# Minibinder changes against an archaeal alcohol dehydrogenase domain

The target is the alcohol dehydrogenase catalytic domain-containing protein from Methanomassiliicoccus luminyensis.

Target sequence: MMRSTAGEIPRPRSAGTMKALVAYPPNRGSVVLEERPIPSPGPGQALLSVVRVGIDGTDMEIGEGVYGAPPEGERGLIIGHEALARVEEVGGGVTNVKAGDLVVPTVRRPCPENCINCRSGEMDRCRTGHYREHGIHMLHGFAAEKGLTDAKYLVKA

Starting binder sequence: MELEEEIRELLEEFRDEGFEDIAEDVEEDYDRNREIFESKRSKYGGVVFDLPFSNENKKLPPLSEKLAEIIIKYFFR

Predicted structure:
Amino acid sequence: MMRSTAGEIPRPRSAGTMKALVAYPPNRGSVVLEERPIPSPGPGQALLSVVRVGIDGTDMEIGEGVYGAPPEGERGLIIGHEALARVEEVGGGVTNVKAGDLVVPTVRRPCPENCINCRSGEMDRCRTGHYREHGIHMLHGFAAEKGLTDAKYLVKA
Amino acid sequence: MELEEEIRELLEEFRDEGFEDIAEDVEEDYDRNREIFESKRSKYGGVVFDLPFSNENKKLPPLSEKLAEIIIKYFFR
Repeated sequence: MMRSTAGEIPRPRSAGTMKALVAYPPNRGSVVLEERPIPSPGPGQALLSVVRVGIDGTDMEIGEGVYGAPPEGERGLIIGHEALARVEEVGGGVTNVKAGDLVVPTVRRPCPENCINCRSGEMDRCRTGHYREHGIHMLHGFAAEKGLTDAKYLVKA
Repeated sequence: MELEEEIRELLEEFRDEGFEDIAEDVEEDYDRNREIFESKRSKYGGVVFDLPFSNENKKLPPLSEKLAEIIIKYFFR
């Protein structure tokens, strides 16, 4: 059996797309309402149905190209970093939340190198500069119908 | 002005569709940030606006999309 999975092209299903606010830093005035594939939760992750997301000056700075960066290998960034959401589905090994829970995802994540400051939870002092922030830097945000995050960073509302 | 008119029309649509609670939230956000919206002086701060992507029992895509397009037009372009 052969399946053509030419690289890592997302495969949207007919009911598997969502609307999202996407910025294209460093381009100015780049925010658009765009159709994107709904992600699937892998081990340790939760798929969230976003109830509401706050839009503030940080999002506007990203849209103006002042800072922010998409995930590695991508050109667009789903913005939005302050969200109230409901857990829709959890991946393997998730025990702290379940479908139906109302949650708030925290924003910052450790750099891939897991430097000593990120390891201790002080991502604003990251030694590599590669710490990640949902909707701001290297991680998609929550200005979308659905969002994906590691479940251990969810706070029950 | 154009923004005020578009917001007012959208609020009427929310109310006509039975989303009074959301209309009140959007109106409150607009009123709280009115000086910023109308002066355009605070392009990097002071604007807090909640975009509703779902109501607990109802999906809101058409009206939420209209609100998102208004926000993009006035604050991201």

Every structure and every effect on binding described here is computed by a model, not measured in an experiment.

## Round 1: Y to H at position 44, E to V at positions 65 and 69

This round makes three changes: Y to H at loop position 44, and E to V at helix positions 65 and 69. Against the parent, the best design so far, predicted affinity falls sharply, so the parent stays. H44 trades target E61 for G57 and M60. V65 still touches target K19 and L33, but V69 only grazes L33, which E69 contacts properly. V is shorter than E, which may explain the weaker reach at 69.

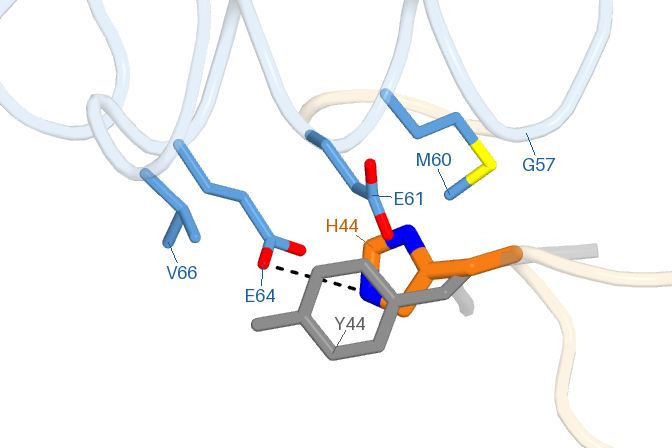
Close-up of Y to H at position 44, with the old side chain in gray, the new one in orange and target residues G57, M60, E61, E64 and V66 in blue. The close-ups each come from a single predicted structure, whose polar contacts are dashed; the text follows the consensus of the predictions, so the two can differ.

## Round 2: E to K at position 65, F to L at position 75

Both changes are on the third helix: E to K at 65 and F to L at 75. They are predicted to be harmless together, with no real gain, and the parent is kept. K65 holds the same target neighbors as E65, K19 and L33, despite its reversed charge. L75 touches M60 more lightly than F75 does, probably because it is smaller. The salt bridge from binder K43 to target E64 also disappears, at no evident cost.

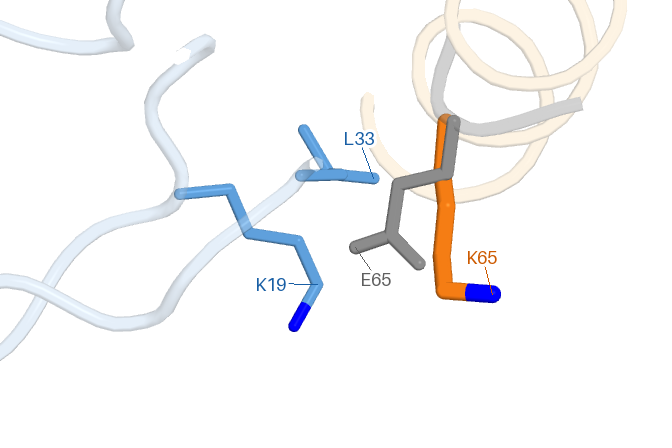
Close-up of E to K at position 65, beside target residues K19 and L33.

## Round 3: L to R at position 51, E to Q at position 69, F to L at position 76

Here L becomes R at strand position 51, while on the helix E becomes Q at 69 and F becomes L at 76. The variant is much less likely to bind, by the model, and is dropped. L51 rests on target L21 and I55; R51 leaves both and turns to E145 and the backbone of V50. Q69 has no lasting contact, L76 loses only I79, and the whole binder shifts. A charged side chain probably suits the greasy L21 and I55 poorly.

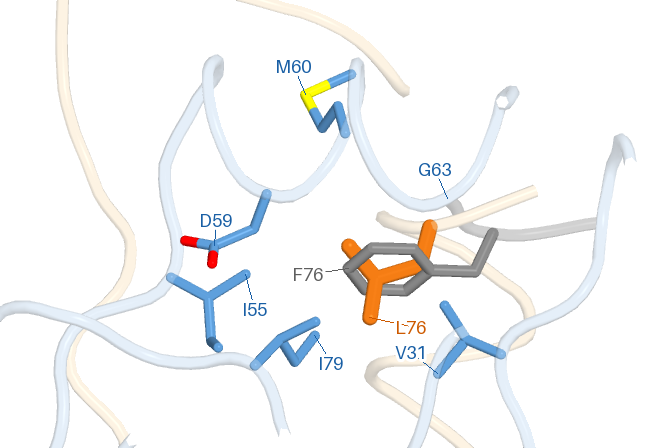
Close-up of F to L at position 76, with target residues V31, I55, D59, M60, G63 and I79.

## Round 4: V to I at position 48, F to M at position 53

V to I falls at strand position 48, and F to M at loop position 53. The pair is expected to enhance affinity, and both changes carry forward into a new parent. I48 gains a backbone hydrogen bond with target I55 and a contact with D56, where V48 only brushes I55. M53 gives up A143 and E145 but keeps V50, V53, A144 and its backbone bond with V51. The larger I may fill space better; the two effects are not separated.

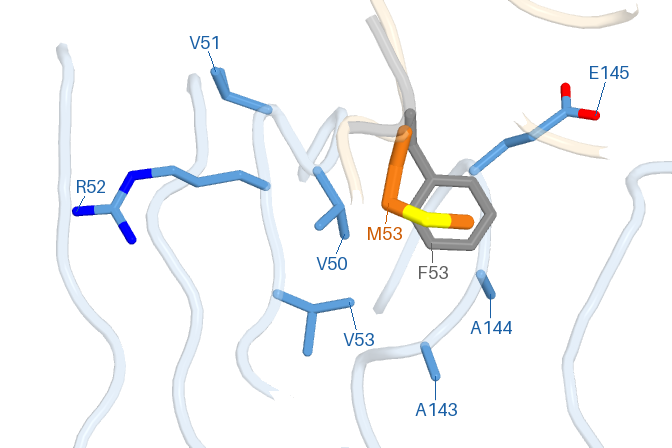
Close-up of F to M at position 53, with target residues V50, V51, R52, V53, A143, A144 and E145.

## Round 5: F to R at position 49, F to M at position 76

Two aromatic residues are replaced, F by R at strand position 49 and F by M at helix position 76. Binding is predicted to diminish greatly, and the parent remains. The backbone bond at 49 slips from target I55 to G54, and the binder shifts. M76 keeps D59 and I79 but loses V31, I55 and M60. The bulky charge of R49 may disturb the strand, though M76 could share the blame.

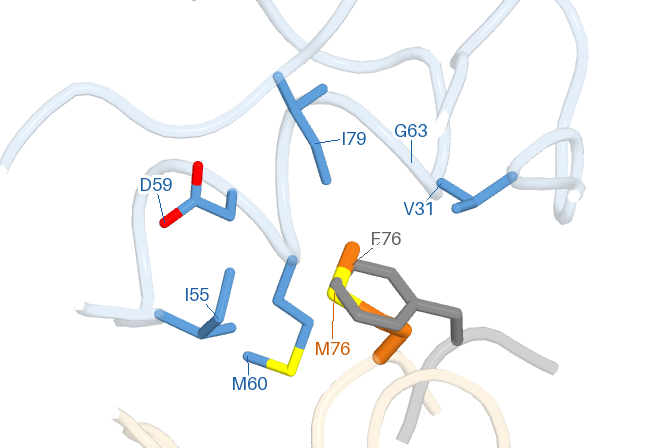
Close-up of F to M at position 76, with target residues V31, I55, D59, M60, G63 and I79.

## Round 6: D to Q at position 50, P to Q at position 52, I to L at position 72

Q replaces D at 50 and P at 52, both on the strand, and L replaces I at helix position 72. Predicted affinity is essentially unchanged, so nothing carries over. Q50 loosens its hold on target R52 while Q52 takes one up. L72 keeps V31 and V32 and swaps L33 for L21. I and L are alike in size and greasiness, which may be why the helix tolerates the exchange.

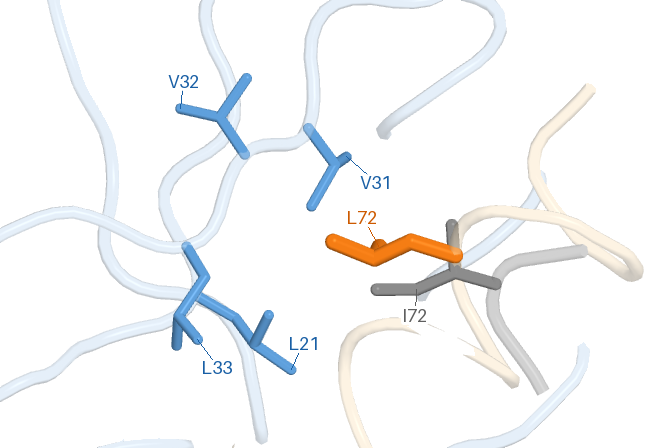
Close-up of I to L at position 72, with target residues L21, V31, V32 and L33.

## Round 7: F to L at position 49, D to P at position 50, P to S at position 52

Three strand positions change: F to L at 49, D to P at 50 and P to S at 52. The combination is predicted to be harmful, and the parent stands. The backbone bond at 49 moves from target I55 to V53, and P50 loses the contact with R52. S52 gains backbone bonds with V50 and V51, yet the side-chain bond from S54 to V50's backbone is lost. Rigid P50 may upset the strand.

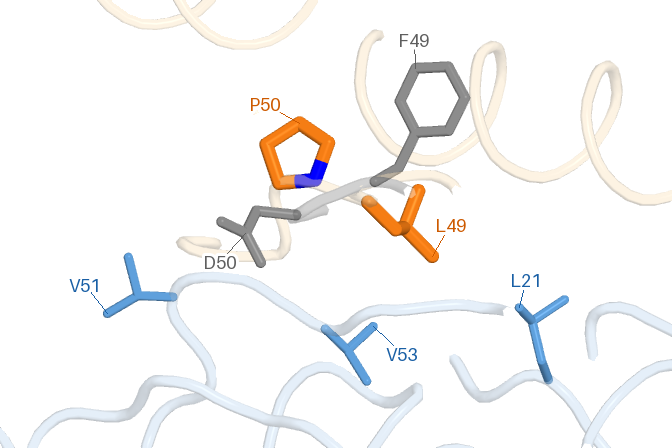
Close-up of F to L at position 49 and D to P at position 50, the old binder laid onto the new pose, with target residues L21, V51 and V53.

## Round 8: P to Y at position 52, E to F at position 69, I to W at position 72

Aromatic residues enter at three places: Y for P at strand position 52, and F for E at 69 and W for I at 72 on the helix. The model expects reduced affinity, and none is kept. Y52 lies on target R52, but F69 finds no stable partner. W72 leaves V31, V32 and L33 for G29, S30, M60 and G63. W is probably too large for the place I72 occupies.

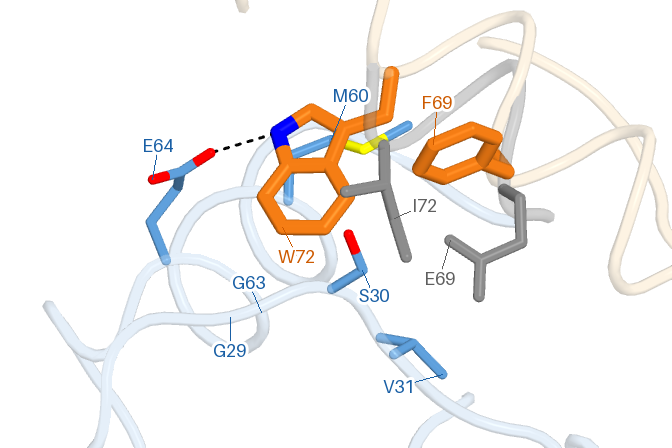
Close-up of I to W at position 72 and E to F at position 69, the old binder laid onto the new pose, with target residues G29, S30, V31, M60, G63 and E64.

## Round 9: P to R at position 52, E to D at position 65

The strand takes R for P at 52, and the helix takes D for E at 65. Predicted affinity drops a long way, leaving the parent in place. Binder R52 sits against target R52, and these two positive charges should repel, a likely part of the loss. D65 forms a salt bridge with target K19 and still touches L33, so its contacts alone do not account for the result.

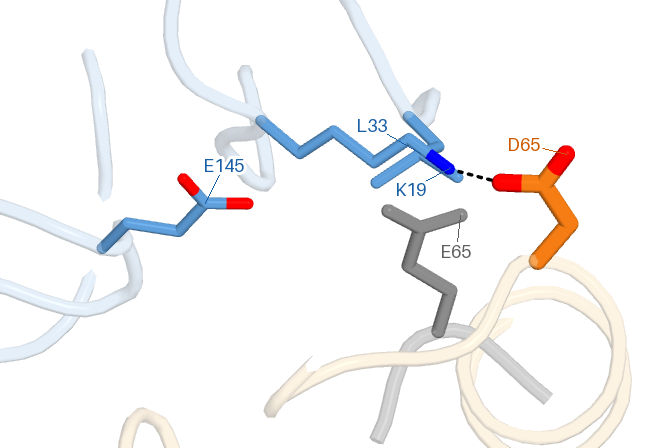
Close-up of E to D at position 65, with target residues K19, L33 and E145.

## Round 10: L to F at position 51, M to R at position 53

F replaces L at strand position 51, and R replaces M at loop position 53. The design is far less likely to bind, by the model, and is not adopted. F51 abandons target L21 and I55 for A143, A144 and E145, and loses its backbone bond with V53. R53 gives up every contact M53 has with V50, V51, V53 and A144, and the binder shifts. A charge at 53 likely fits those nonpolar neighbors badly.

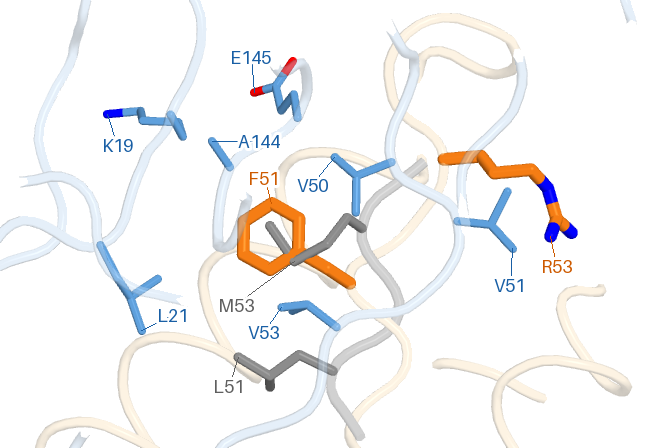
Close-up of L to F at position 51 and M to R at position 53, with target residues K19, L21, V50, V51, V53, A144 and E145.

## Round 11: S to D at position 54, I to M at position 72

S becomes D at loop position 54, and I becomes M at helix position 72. Together they are predicted to weaken binding severely, and the parent is retained. S54 bonds to target V50 through both its backbone and its side chain; D54 loses both and pairs with V51 instead. M72 keeps V31, V32 and L33 and adds L21. The lost bonds at 54 are the likelier cause, though the changes are not tested apart.

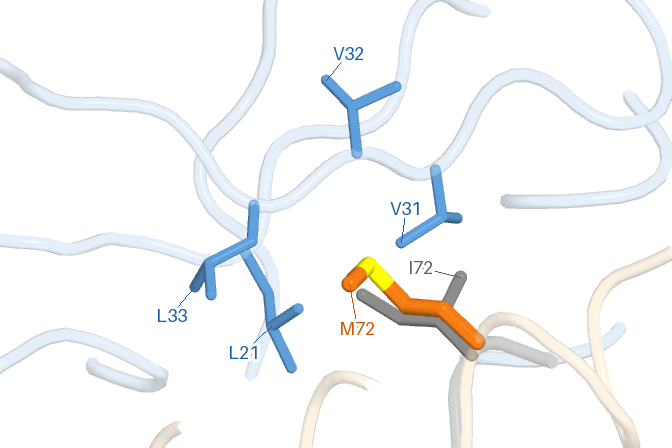
Close-up of I to M at position 72, with target residues L21, V31, V32 and L33.

## Round 12: F to M at position 49, L to I at position 51, I to T at position 72

The strand changes from F to M at 49 and from L to I at 51; the helix changes from I to T at 72. This set is expected to reduce affinity and goes no further. M49 keeps the backbone bond with target I55. I51 keeps its bond with V53 but loses side-chain contact with L21 and V53, and T72 only skims L21, V31 and V32. T is smaller and more polar than I, a plausible handicap on this greasy patch.

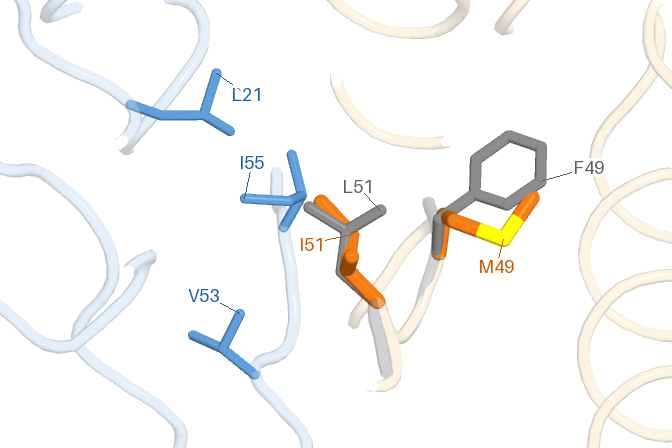
Close-up of L to I at position 51 and F to M at position 49, with target residues L21, V53 and I55.

## Round 13: E to A at position 65, E to V at position 69

Two helix glutamates give way, E to A at 65 and E to V at 69. Predicted affinity falls heavily, and the parent holds. In the parent, E65 touches target K19 and L33, although it also sits near the like-charged E145, and E69 touches L33. The variant's modelled placement is too uncertain to show which contacts survive, so the cause stays open.

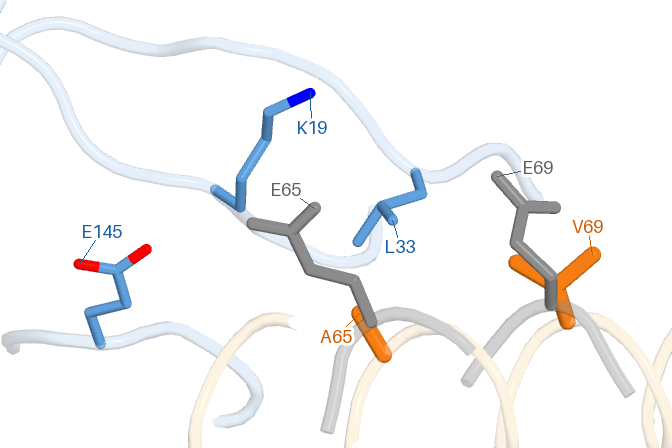
Close-up of E to A at position 65 and E to V at position 69, the variant laid onto the earlier design's pose, with target residues K19, L33 and E145.

## Round 14: L to I at position 51, F to L at position 76

L to I at strand position 51 is paired with F to L at helix position 76. The pair is predicted to be unfavorable, so the parent does not change. I51 again loses target L21 and the side-chain contact with V53. L76 keeps V31, D59 and M60 but lets go of I55 and I79. Less greasy contact may explain the decline, even though I72 gains L21.

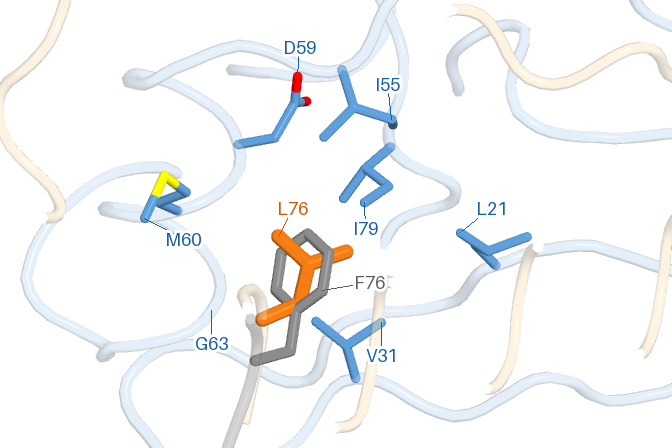
Close-up of F to L at position 76, with target residues L21, V31, I55, D59, M60, G63 and I79.

## Round 15: P to A at position 52, S to A at position 54

A replaces P at strand position 52 and S at loop position 54. The model predicts poorer binding, and both are set aside. A52 grazes target V51 and R52 just as P52 does. A54 keeps the backbone bond with V50 but loses the side-chain one, since A has no hydroxyl. That loss is a reasonable explanation, with I48 also leaving D56.

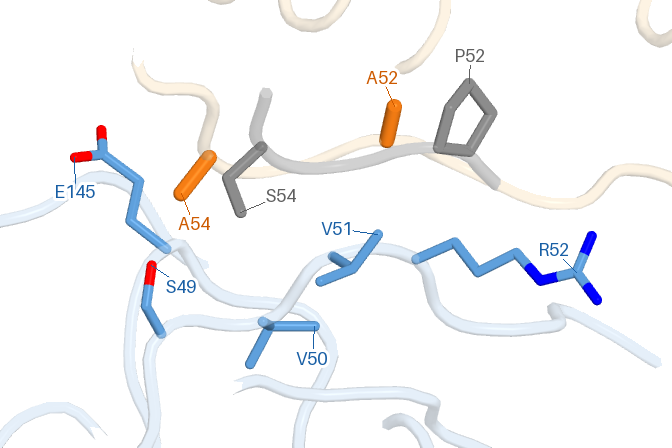
Close-up of S to A at position 54 and P to A at position 52, with target residues S49, V50, V51, R52 and E145.

## Round 16: V to T at position 47, F to M at position 49, F to V at position 75

V becomes T at loop position 47, F becomes M at strand position 49, and F becomes V at helix position 75. The trio is predicted to boost binding, and all three join the parent. T47 forms a hydrogen bond with target E82, which V47 only brushes. M49 keeps its backbone bond with I55, V75 keeps M60, and binder I36 now reaches M60 too. T's polar group may help beside E82, but no single change can be credited.

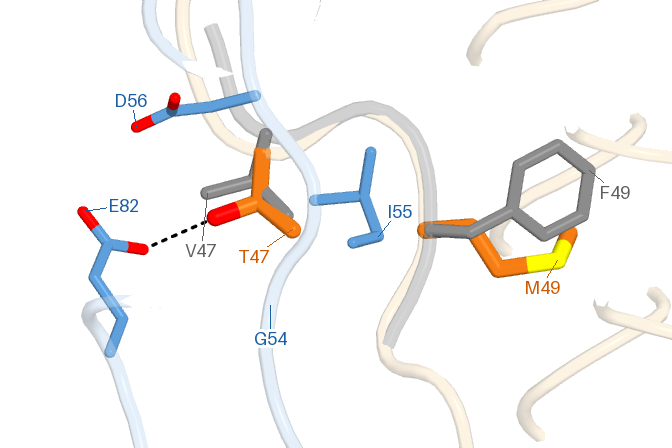
Close-up of V to T at position 47 and F to M at position 49, with target residues G54, I55, D56 and E82.

## Round 17: L to F at position 51, F to V at position 76

F replaces L at strand position 51, and V replaces F at helix position 76. The outcome is a large predicted loss of affinity, and the parent is unchanged. F51 keeps its backbone bond with target V53 and meets I55, but leaves L21. V76 holds V31 and D59 while losing I55, M60 and I79. V is probably too small to cover what F76 covers.

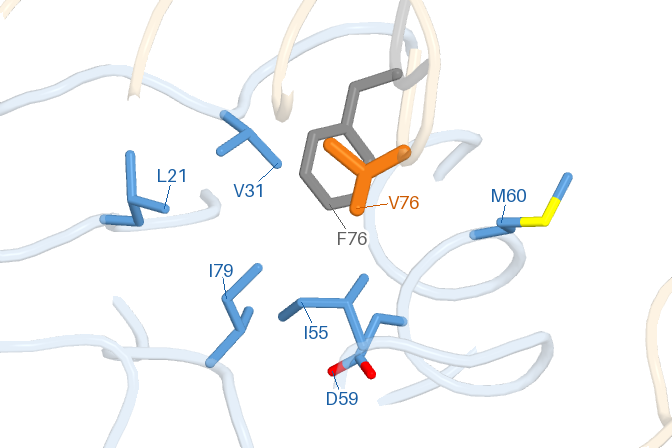
Close-up of F to V at position 76, with target residues L21, V31, I55, D59, M60 and I79.

## Round 18: Y to R at position 44, E to M at position 65, F to L at position 76

Loop position 44 goes from Y to R, while the helix goes from E to M at 65 and from F to L at 76. These changes are predicted to be strongly harmful, and the parent stays. R44 gains a salt bridge with target E61, and M65 touches K19, A20, L33 and A144. Yet the binder shifts: L76 moves to M60, G63 and E64, and S54 loses its side-chain bond to V50. The contacts do not single out a culprit.

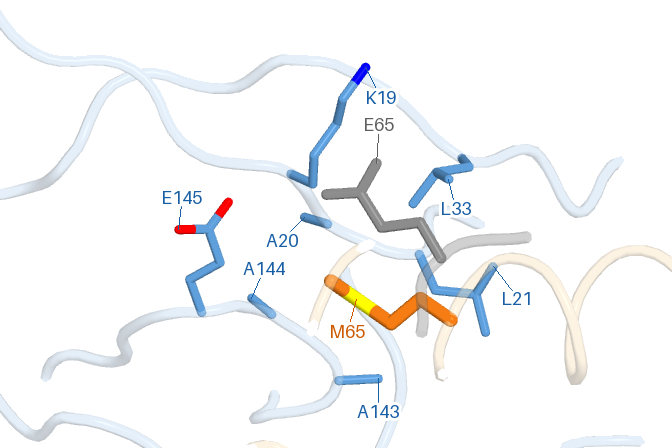
Close-up of E to M at position 65, the old binder laid onto the new pose, with target residues K19, A20, L21, L33, A143, A144 and E145.

## Round 19: D to A at position 50, I to V at position 71, F to L at position 76

D gives way to A at strand position 50, I to V at helix position 71, and F to L at helix position 76. Predicted affinity rises, and all three changes enter the parent. A50 drops the contact with target R52, while V71 settles on I55. L76 keeps V31, I55, D59 and M60, losing only I79; I72 adds L21. T47 loses its bond to E82. Better greasy contact along the helix may outweigh these losses.

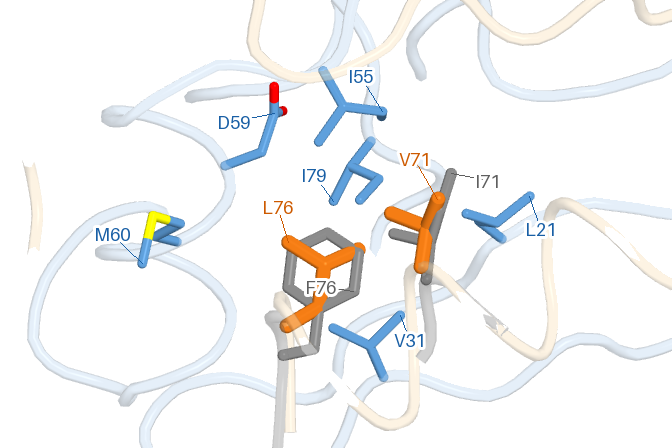
Close-up of F to L at position 76 and I to V at position 71, with target residues L21, V31, I55, D59, M60 and I79.

## The best design

The parent after round 19 is the best design overall, and its predicted affinity is far above that of the starting binder. It carries T47, I48, M49, A50, M53, V71, V75 and L76.

Final binder sequence: MELEEEIRELLEEFRDEGFEDIAEDVEEDYDRNREIFESKRSKYGGTIMALPMSNENKKLPPLSEKLAEIVIKYVLR

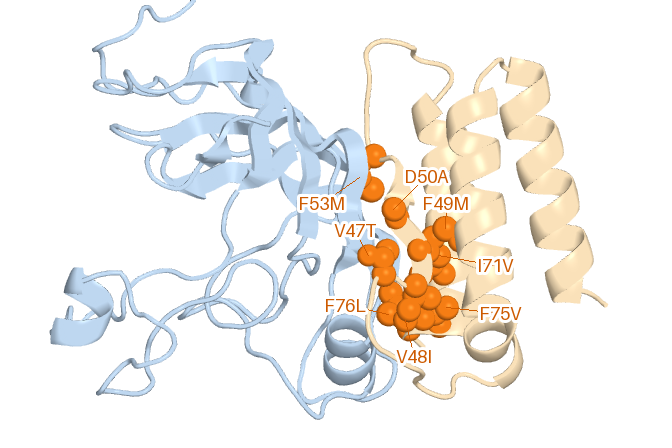
The whole final complex, with the target in pale blue, the binder in pale orange and the side chains that differ from the start as orange spheres.

## What this target wants from a binder

The predictions favor a greasy helix face against target L21, V31, V32, L33, I55 and M60. Position 72 suits I, and L is tolerated; W, M and T appear only in weaker sets. V71 and V75 belong to improved sets. Position 76 depends on its surroundings: L fails in three combinations but succeeds with A50 and V71, while M and V appear only in poor ones.

On the strand, L51 is best kept, since R, F and I all come with losses. I48 and M49 both pair with target I55 through their backbones, although M49 also appears in one weaker set. At 53, a nonpolar M suits V50, V53 and A144, and R looks unwise. S54 is worth keeping for its bonds to V50, as both D and A accompany losses.

E65 and E69 are safest left alone, though the reason is unclear: K65 is tolerated, while every other replacement at either position falls in a weaker set. Near target R52, an added positive charge is best avoided, and D50 is not essential. Nor is every polar contact: the model favors designs that lose K43's salt bridge or T47's hydrogen bond. Most of these changes are tested together, so the lessons for single positions remain tentative.